Q: What surface does the binder cover on this putative bacterial GCN5-related N-acetyltransferase?
Target: MRIRDYRPSDAPVLAQIYARSVRGIGPRFYTPEQVEAWAALAPTVERVREAYGDGRVALVAVDDDDRPVGFSDVEPDGHINFLYCAPEAAGRGTMSALVDLLEDRAAALGYPRLHVEASEAARPFLLRRGFTLVARRELRIGDVPIHNYAMEKWLGNGRE
Starting nanobody: QVQLQESGGGLVQAGGSLRLSCAASGRTRSYPGIAWFRQTPGKEREFVAAINWRLGVTLYADSVKGRLTISRGNAKNTVSLQMNVLKPDDTAVYYCAAGRRLTPKGYDYWGQGTQVTVSS

Predicted complex (target, then binder):
């Protein structure tokens, strides 16, 4: 497993990883109704390409056949919009490798802070990575109430 | 690049209802987060609720949970705030704002505001 930059040809697999990840890990923490509402927010291929064509840092974890098994990104304001891995890549350090490289890239770009809206599944992982809880967020997807967490990490690069 | 126009404010008795509307125009594609804030004289603007109008995801401040509902409006490019069981504490100027994501702060574009007054 290795990390590389996003390519537009990755977009179909990334859209699939979103839904597969949500349905794979989501049931541990959320009701079936919540999991399906969350999975339905999966981006289309077109939306992935539009978002990742805006110049943000977009990283893809790949297997030995260069097939995507995870992805993440960071926008110029330090926002992580996606952090997902395929169920078959879970427990192999994929998420750790993505976040480590994102932090390195953000620090090199002078970003003082990372921030993210983390699910219950991502929360303990991000806490171990030095993110801190800012707030619990009470959301609705359509009529389905669901929560996640605003979390942040200051990178310690000295400038703000 | 994004213009926002609030409407629907007015005077209402406590326990009553009011529906605010926010019309968005301009380059709205990059700013799917539409929020309502409110402000009383001498205080900072307070987050009320936000919606990603494309995805239908909403976020509410704890102080308004269960009484206020943000939704897509009936007209194109509009967002509504339905306000029920109004209290005198809800009296404020209500502002519509547009941003890139759902957040309690960090919005890029703002409307001029509409006054809501709740009498006892």
């Amino acid at each position: 497993m290795r990390i590389r930059d996003y390519r537009p040809s990755d977009a179909p697999v990334l859209a699939q990883i979103y839904a597969r990840s949500v349905r794979g890990i989501g049931p541990r923490f959320y009701t079936p109704e919540q999991v399906e509402a969350w999975a339905a927010l999966a981006p289309t291929v077109e939306r992935v390409r539009e978002a990742y064509g805006d110049g943000r840092v977009a990283l893809v974890a790949v297997d030995d056949d260069d097939r995507p098994v995870g992805f993440s990104d960071v926008e110029p304001d330090g926002h992580i919009n996606f952090l997902y891995c395929a169920p078959e890549a879970a427990g192999r350090g994929t998420m750790s490798a993505l976040v480590d490289l994102l932090e390195d890239r953000a620090a090199a770009l002078g970003y003082p802070r990372l921030h993210v809206e983390a699910s219950e599944a991502a929360r303990p992982f991000l806490l171990r990575r030095g993110f801190t809880l800012v707030a619990r967020r009470e959301l609705r997807i359509g009529d389905v109430p669901i929560h996640n967490y605003a979390m942040e990490k200051w990178l310690g690069n000295g400038r703000e | 690049q994004v213009q926002l126009q609030e409407s629907g404010g007015g005077l209402v008795q406590a326990g009553g209802s009011l529906r605010l509307s926010c019309a968005a125009s301009g380059r709205t594609r990059s700013y799917p987060g539409i929020a309502w804030f409110r402000q009383t004289p001498g205080k900072e603007r307070e987050f009320v609720a936000a919606i990603n109008w494309r995805l239908g995801v909403t976020l509410y401040a704890d102080s308004v949970k269960g009484r206020l509902t943000i939704s897509r409006g009936n007209a194109k490019n509009t967002v509504s705030l339905q306000m029920n069981v109004l209290k005198p504490d809800d009296t404020a100027v209500y502002y519509c704002a547009a941003g890139r994501r759902l957040t309690p702060k960090g919005y890029d574009y703002w409307g001029q505001g509409t006054q809501v007054t709740v009498s006892s």

A: It covers a stretch of strand, nearby loops and a helical patch. Structures and outcomes here are all computed, not measured. Numbering is sequential along each chain, without an antibody scheme, and all mutations are in the binder.

Q: What happens with L59Y/R101N? In CDR2, Leu59 packs against target Arg137 and Leu139. In CDR3, Arg101 forms salt bridges with target Glu75 and Asp77 and hydrogen-bonds to His79.

A: Computed binding goes down sharply, and no reliable pose emerges. Short, neutral asparagine cannot form those salt bridges, a plausible cause, though tyrosine may contribute.

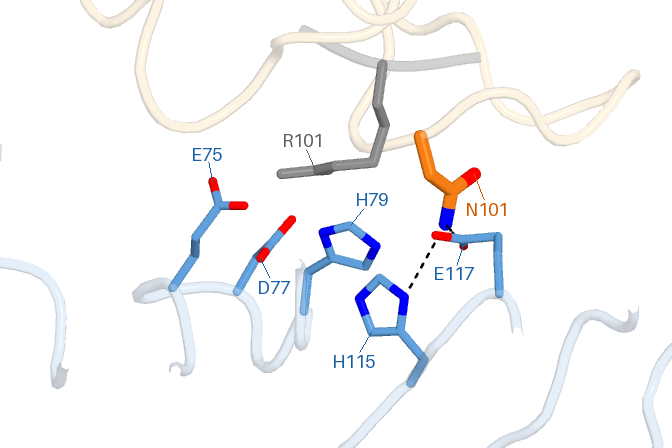
R101N near target Glu75, Asp77 and His79, with the old side chain gray, the new one orange and target residues blue. Here and below, any dashes link polar atoms that lie close in one sampled model; a bond that most other predictions lack is treated as absent in the text.

Q: And R54L/L59F? Besides Leu59, this changes CDR2's Arg54, which rests against the like-charged target Arg47.

A: It ranks about the same. Leu54 only grazes Arg47, Phe59 keeps the Leu139 contact, and binder Arg100 gains a salt bridge to target Glu75. Reduced repulsion may offset lost packing. The start remains the running best.

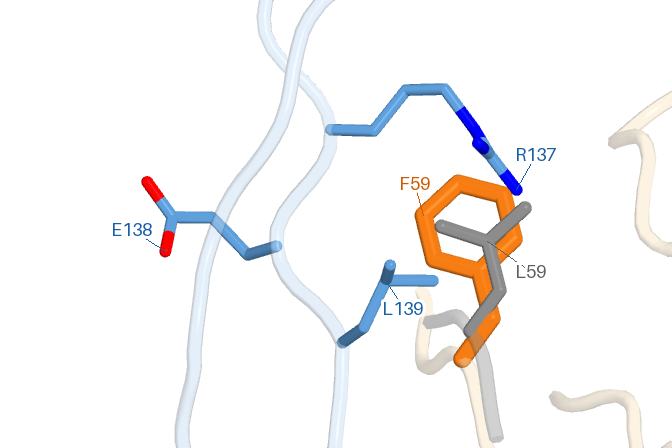
L59F beside target Arg137, Glu138 and Leu139.

Q: What about T58Q? Thr58 in CDR2 makes a backbone-to-backbone hydrogen bond with target Arg140.

A: This is a better predicted binder and becomes the running best. Gln58 keeps that bond, packs against Arg140 and hydrogen-bonds to the backbone of target Gly142. Its longer polar side chain apparently reaches what threonine cannot.

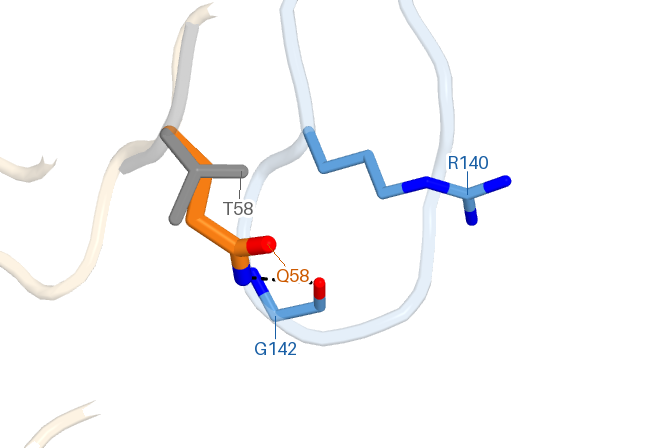
T58Q with target Arg140 and Gly142.

Q: How does L59A/R100L fare? Leu59 lies against target Arg137 and Leu139, while CDR3's Arg100 has no consistent contact.

A: It ranks far worse, with no dependable placement. Alanine probably leaves the target strand poorly covered, but losing Arg100 could matter too.

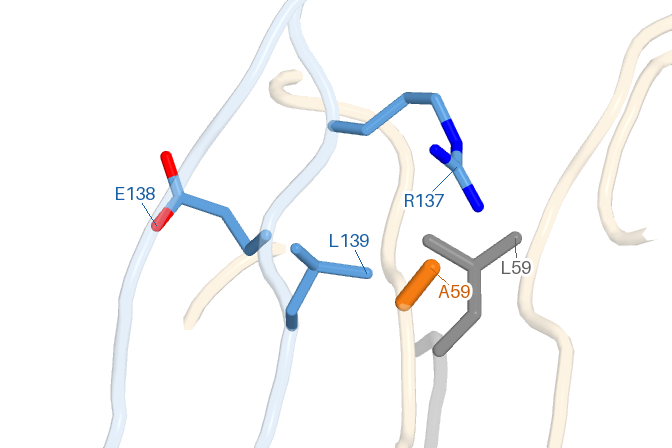
L59A near target Arg137, Glu138 and Leu139.

Q: What of G56Y/R101K? CDR2's Gly56 now just brushes target Arg140 and Gly142, and Arg101 engages Glu75, Asp77 and His79.

A: The pair is predicted to be very harmful. Tyr56 packs on Gly142 and bonds to its backbone. Lys101 keeps the Asp77 salt bridge but loses Glu75 and the His79 hydrogen bond, and a bridge from binder Arg29 to target Glu50 disappears. Lysine may be unable to span the partners that arginine's broad tip serves, although its effect is not isolated.

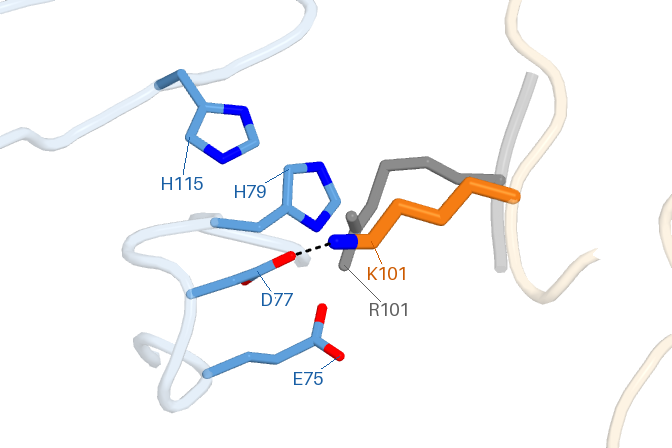
R101K among target Glu75, Asp77 and His79.

Q: And T28L/K105R? Neither Thr28 in CDR1 nor Lys105 in CDR3 regularly touches the target.

A: These mutations are predicted to be harmless but no improvement, and are not kept. The new residues also stay clear of the target, which probably explains it.

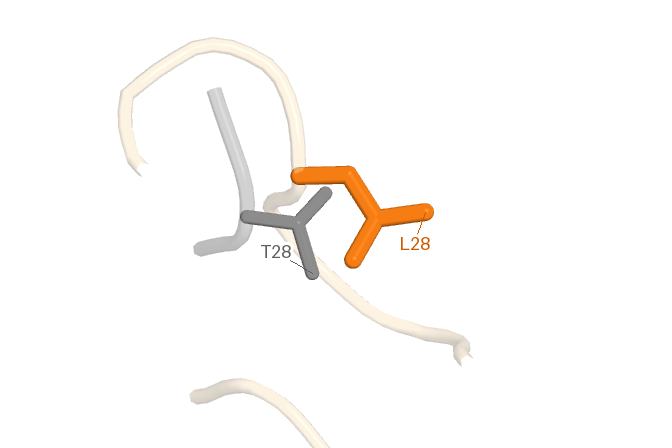
T28L, with no target residue close enough to draw.

Q: What does V57I/Q58T do? CDR2's Val57 packs against target Leu41 and Ile141, and Gln58 contacts Arg140 and Gly142.

A: Computed binding drops steeply. Ile57 touches Leu41 and Leu139 but not Ile141, and Thr58 retains only the backbone bond to Arg140. Undoing the glutamine presumably accounts for part of the loss, and isoleucine may fit the hydrophobic patch less well.

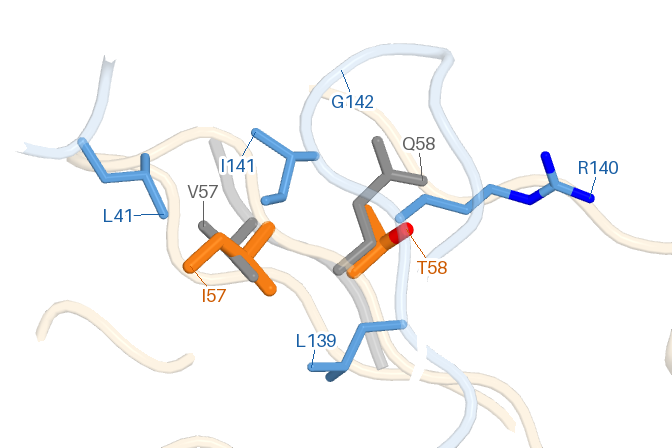
V57I/Q58T with target Leu41, Leu139, Arg140, Ile141 and Gly142.

Q: How about R29W/G56T? Arg29 in CDR1 pairs with target Glu50, and Gly56 skims Arg140 and Gly142.

A: The variant is a much poorer predicted binder. Trp29 merely grazes target Arg47 and Glu50, while Thr56 makes a backbone bond to Gly142. The lost salt bridge could be responsible, as could restricting a flexible glycine.

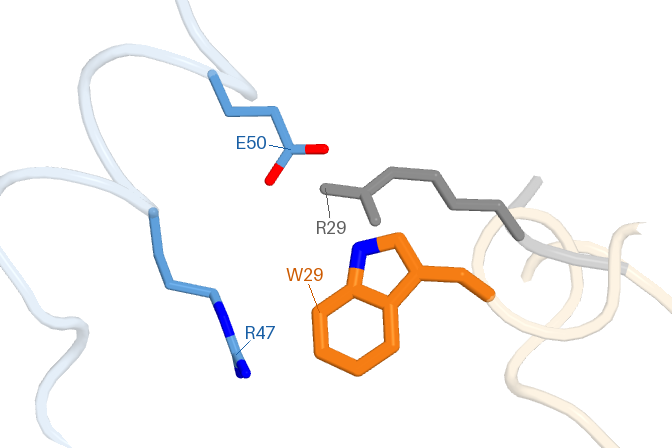
R29W near target Arg47 and Glu50.

Q: And L102G? CDR3's Leu102 has a hydrogen bond, through backbone, with target Arg137.

A: This single mutation ranks far worse. Gly102 has no lasting target contact. Glycine could in principle make backbone bonds, so the side chain probably helps hold the loop in place.

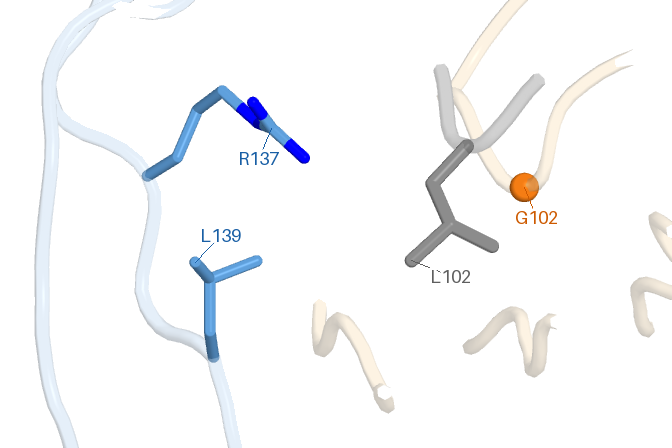
L102G beside target Arg137 and Leu139.

Q: What comes of R29Y/V57W? Arg29 bridges to target Glu50, and Val57 sits against Leu41 and Ile141.

A: Computed binding falls a long way, leaving the pose uncertain. Tryptophan may be too bulky for valine's place, and tyrosine gives up the charge pair. Either could be the cause.

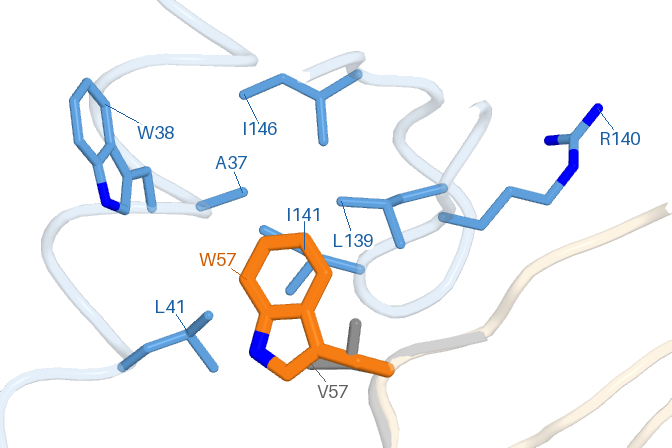
V57W laid onto the earlier design's pose, near target Trp38, Leu41, Leu139 and Ile141.

Q: And G33A/Q58T? Gly33 in CDR1 makes no steady contact, while Gln58 engages target Arg140 and Gly142.

A: It is a poorer predicted binder. Ala33 stays off the target and Thr58 keeps just its backbone bond, though binder Leu55 gains packing on target Leu41. Losing glutamine's extra contacts is the likely reason.

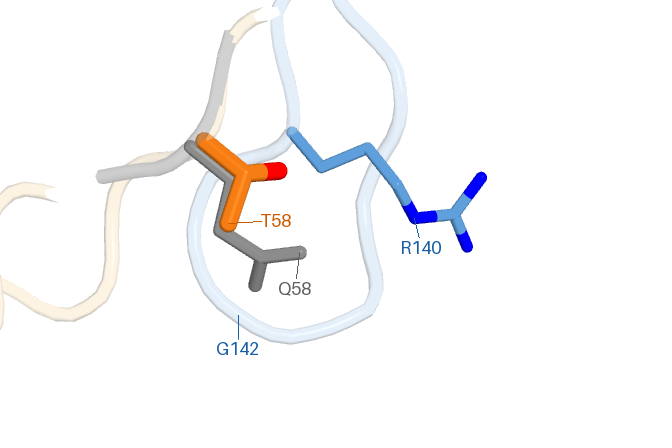
Q58T with target Arg140 and Gly142.

Q: What about R54N/V57P? Arg54 lies near target Arg47, and Val57 contacts Leu41 and Ile141.

A: Together they are predicted to be severely harmful, and the binder finds no convincing position. Proline could distort the backbone next to Gln58's bond with target Arg140. Asparagine's share is unknown.

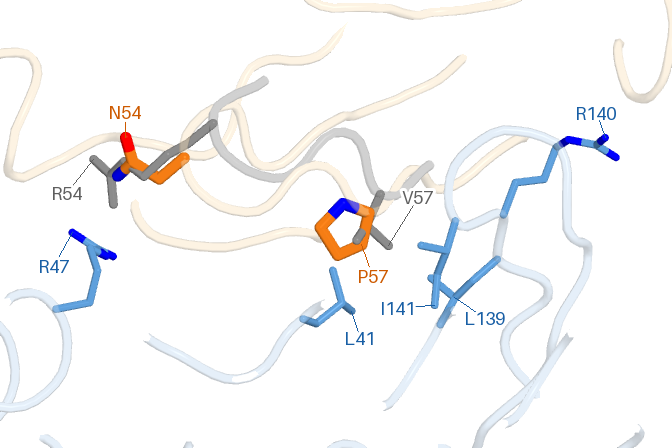
R54N/V57P near target Leu41, Arg47, Leu139 and Ile141.

Q: How does R100I/R101M do? Arg100 has no regular partner, while Arg101 meets target Glu75, Asp77 and His79.

A: It ranks much worse, without a trustworthy pose. Methionine offers length but no charge for the acidic pair, which suggests a cause, though Arg100 is lost as well.

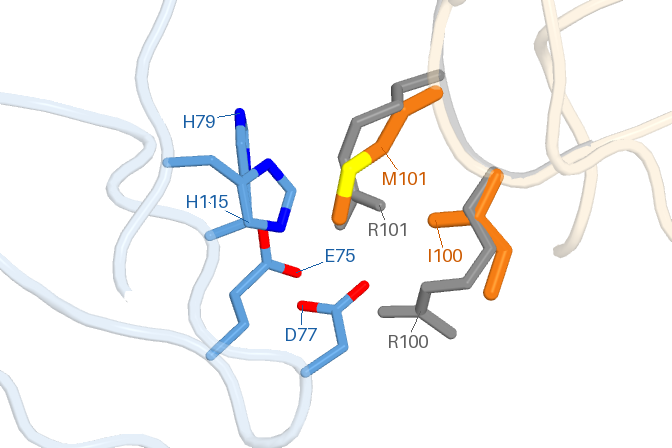
R100I/R101M laid onto the earlier design's pose, near target Glu75, Asp77 and His79.

Q: And V57I/R100Y, again changing the valine against target Leu41 and Ile141 and the unpartnered Arg100?

A: Computed binding goes down heavily, and the placement is unreliable. Both variants with Ile57 fare badly, hinting at a tight fit, but so does every variant that replaces Arg100.

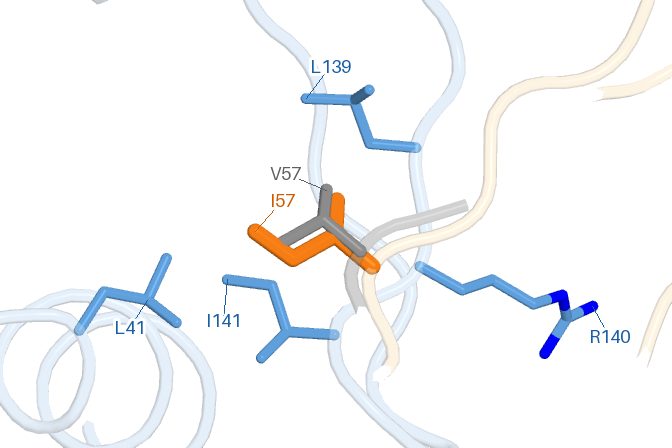
V57I among target Leu41, Leu139, Arg140 and Ile141.

Q: What happens with N52D/L102I? CDR2's Asn52 has no stable contact, and Leu102 has its backbone bond with target Arg137.

A: The pair is predicted to be helpful and joins Gln58 in the running best. Asp52 stays off the target, and Ile102 only lightly touches Arg137 and Leu139. The contacts do not explain the gain, and neither mutation can be credited alone.

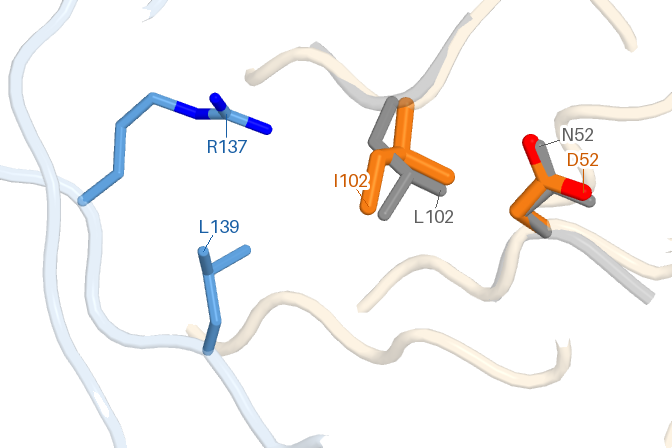
N52D/L102I with target Arg137 and Leu139.

Q: What of R29L/G56I? Arg29 pairs with target Glu50, and Gly56 brushes Arg140 and Gly142.

A: This variant ranks worse. Leu29 loses touch with the target, while Ile56 bonds to the Gly142 backbone. As with tyrosine and threonine at 56, that bond comes with a lost Glu50 salt bridge, which may outweigh it.

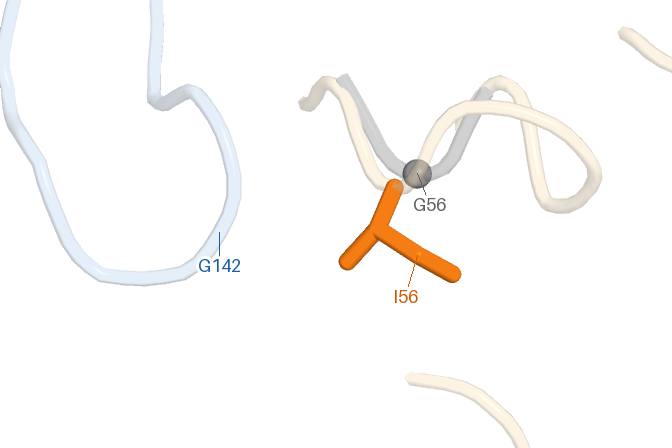
G56I beside target Gly142.

Q: And R54Y/Q58P? Arg54 rests on target Arg47, and Gln58 bonds to Arg140 and Gly142.

A: The result is a far poorer predicted binder with no settled pose. Proline lacks both a backbone NH and glutamine's polar tip, so it probably disrupts pairing with the target strand. Tyrosine's part cannot be separated.

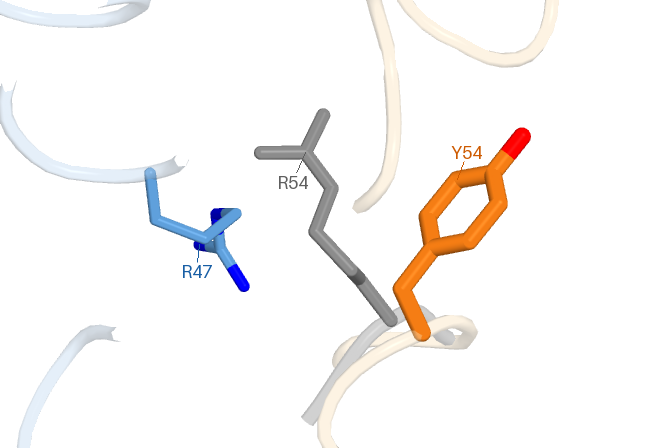
R54Y laid onto the earlier design's pose, beside target Arg47.

Q: How about W53M/P104T? Neither Trp53 in CDR2 nor Pro104 in CDR3 consistently contacts the target.

A: Computed binding goes up, and both are carried forward. Neither new residue makes a steady contact, so any explanation, such as altered loop shape, is a guess.

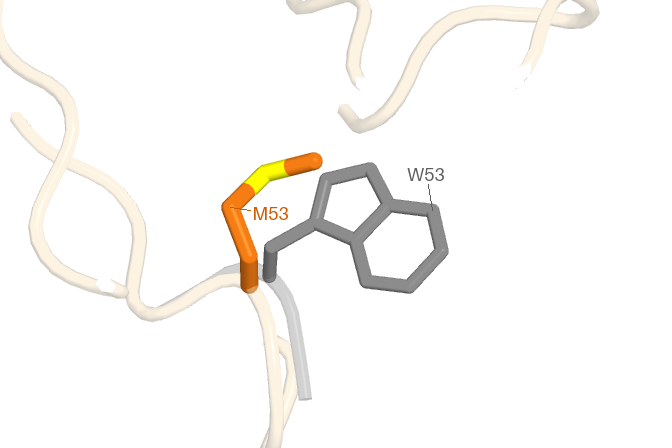
W53M, with no target residue near enough to draw.

Q: Which design is best overall?

A: The one carrying N52D/W53M/T58Q/L102I/P104T. It ranks far better than the start and has a confidently predicted interface.
Final sequence: QVQLQESGGGLVQAGGSLRLSCAASGRTRSYPGIAWFRQTPGKEREFVAAIDMRLGVQLYADSVKGRLTISRGNAKNTVSLQMNVLKPDDTAVYYCAAGRRITTKGYDYWGQGTQVTVSS

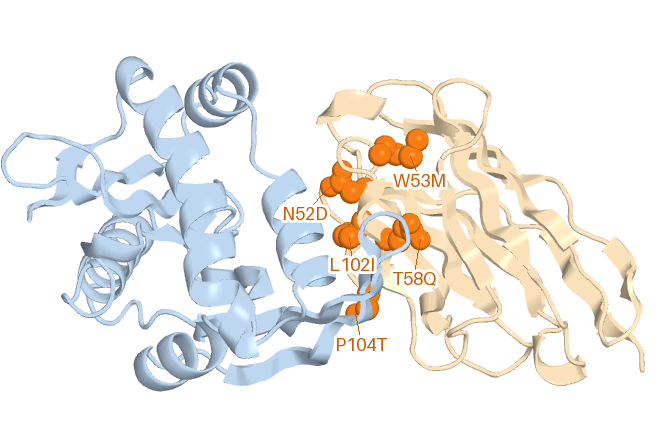
The whole final complex, with the target pale blue, the binder pale orange and side chains that differ from the start as orange spheres.

Q: So what does this target want from a binder?

A: The predictions favor a binder backbone paired with the target strand: in the final model, Gln58 bonds to target Arg140 and framework Tyr60 to Glu138. Glutamine at 58 is the clearest gain, with a polar side chain that reaches target Gly142. Around it, they favor compact valine at 57 against target Leu41, Leu139 and Ile141, and a sizeable hydrophobic residue at 59.

In CDR3, they favor arginine at 101 for target Glu75, Asp77 and His79, and leucine or isoleucine at 102, where the final model shows a backbone bond to target Arg137.

They disfavor glycine at 102 and, on evidence from paired mutations, proline at 57 or 58, extra bulk at 57, and replacing Gly56, Arg100, Arg101 or Arg29, although Arg29's salt bridge is not among the final contacts.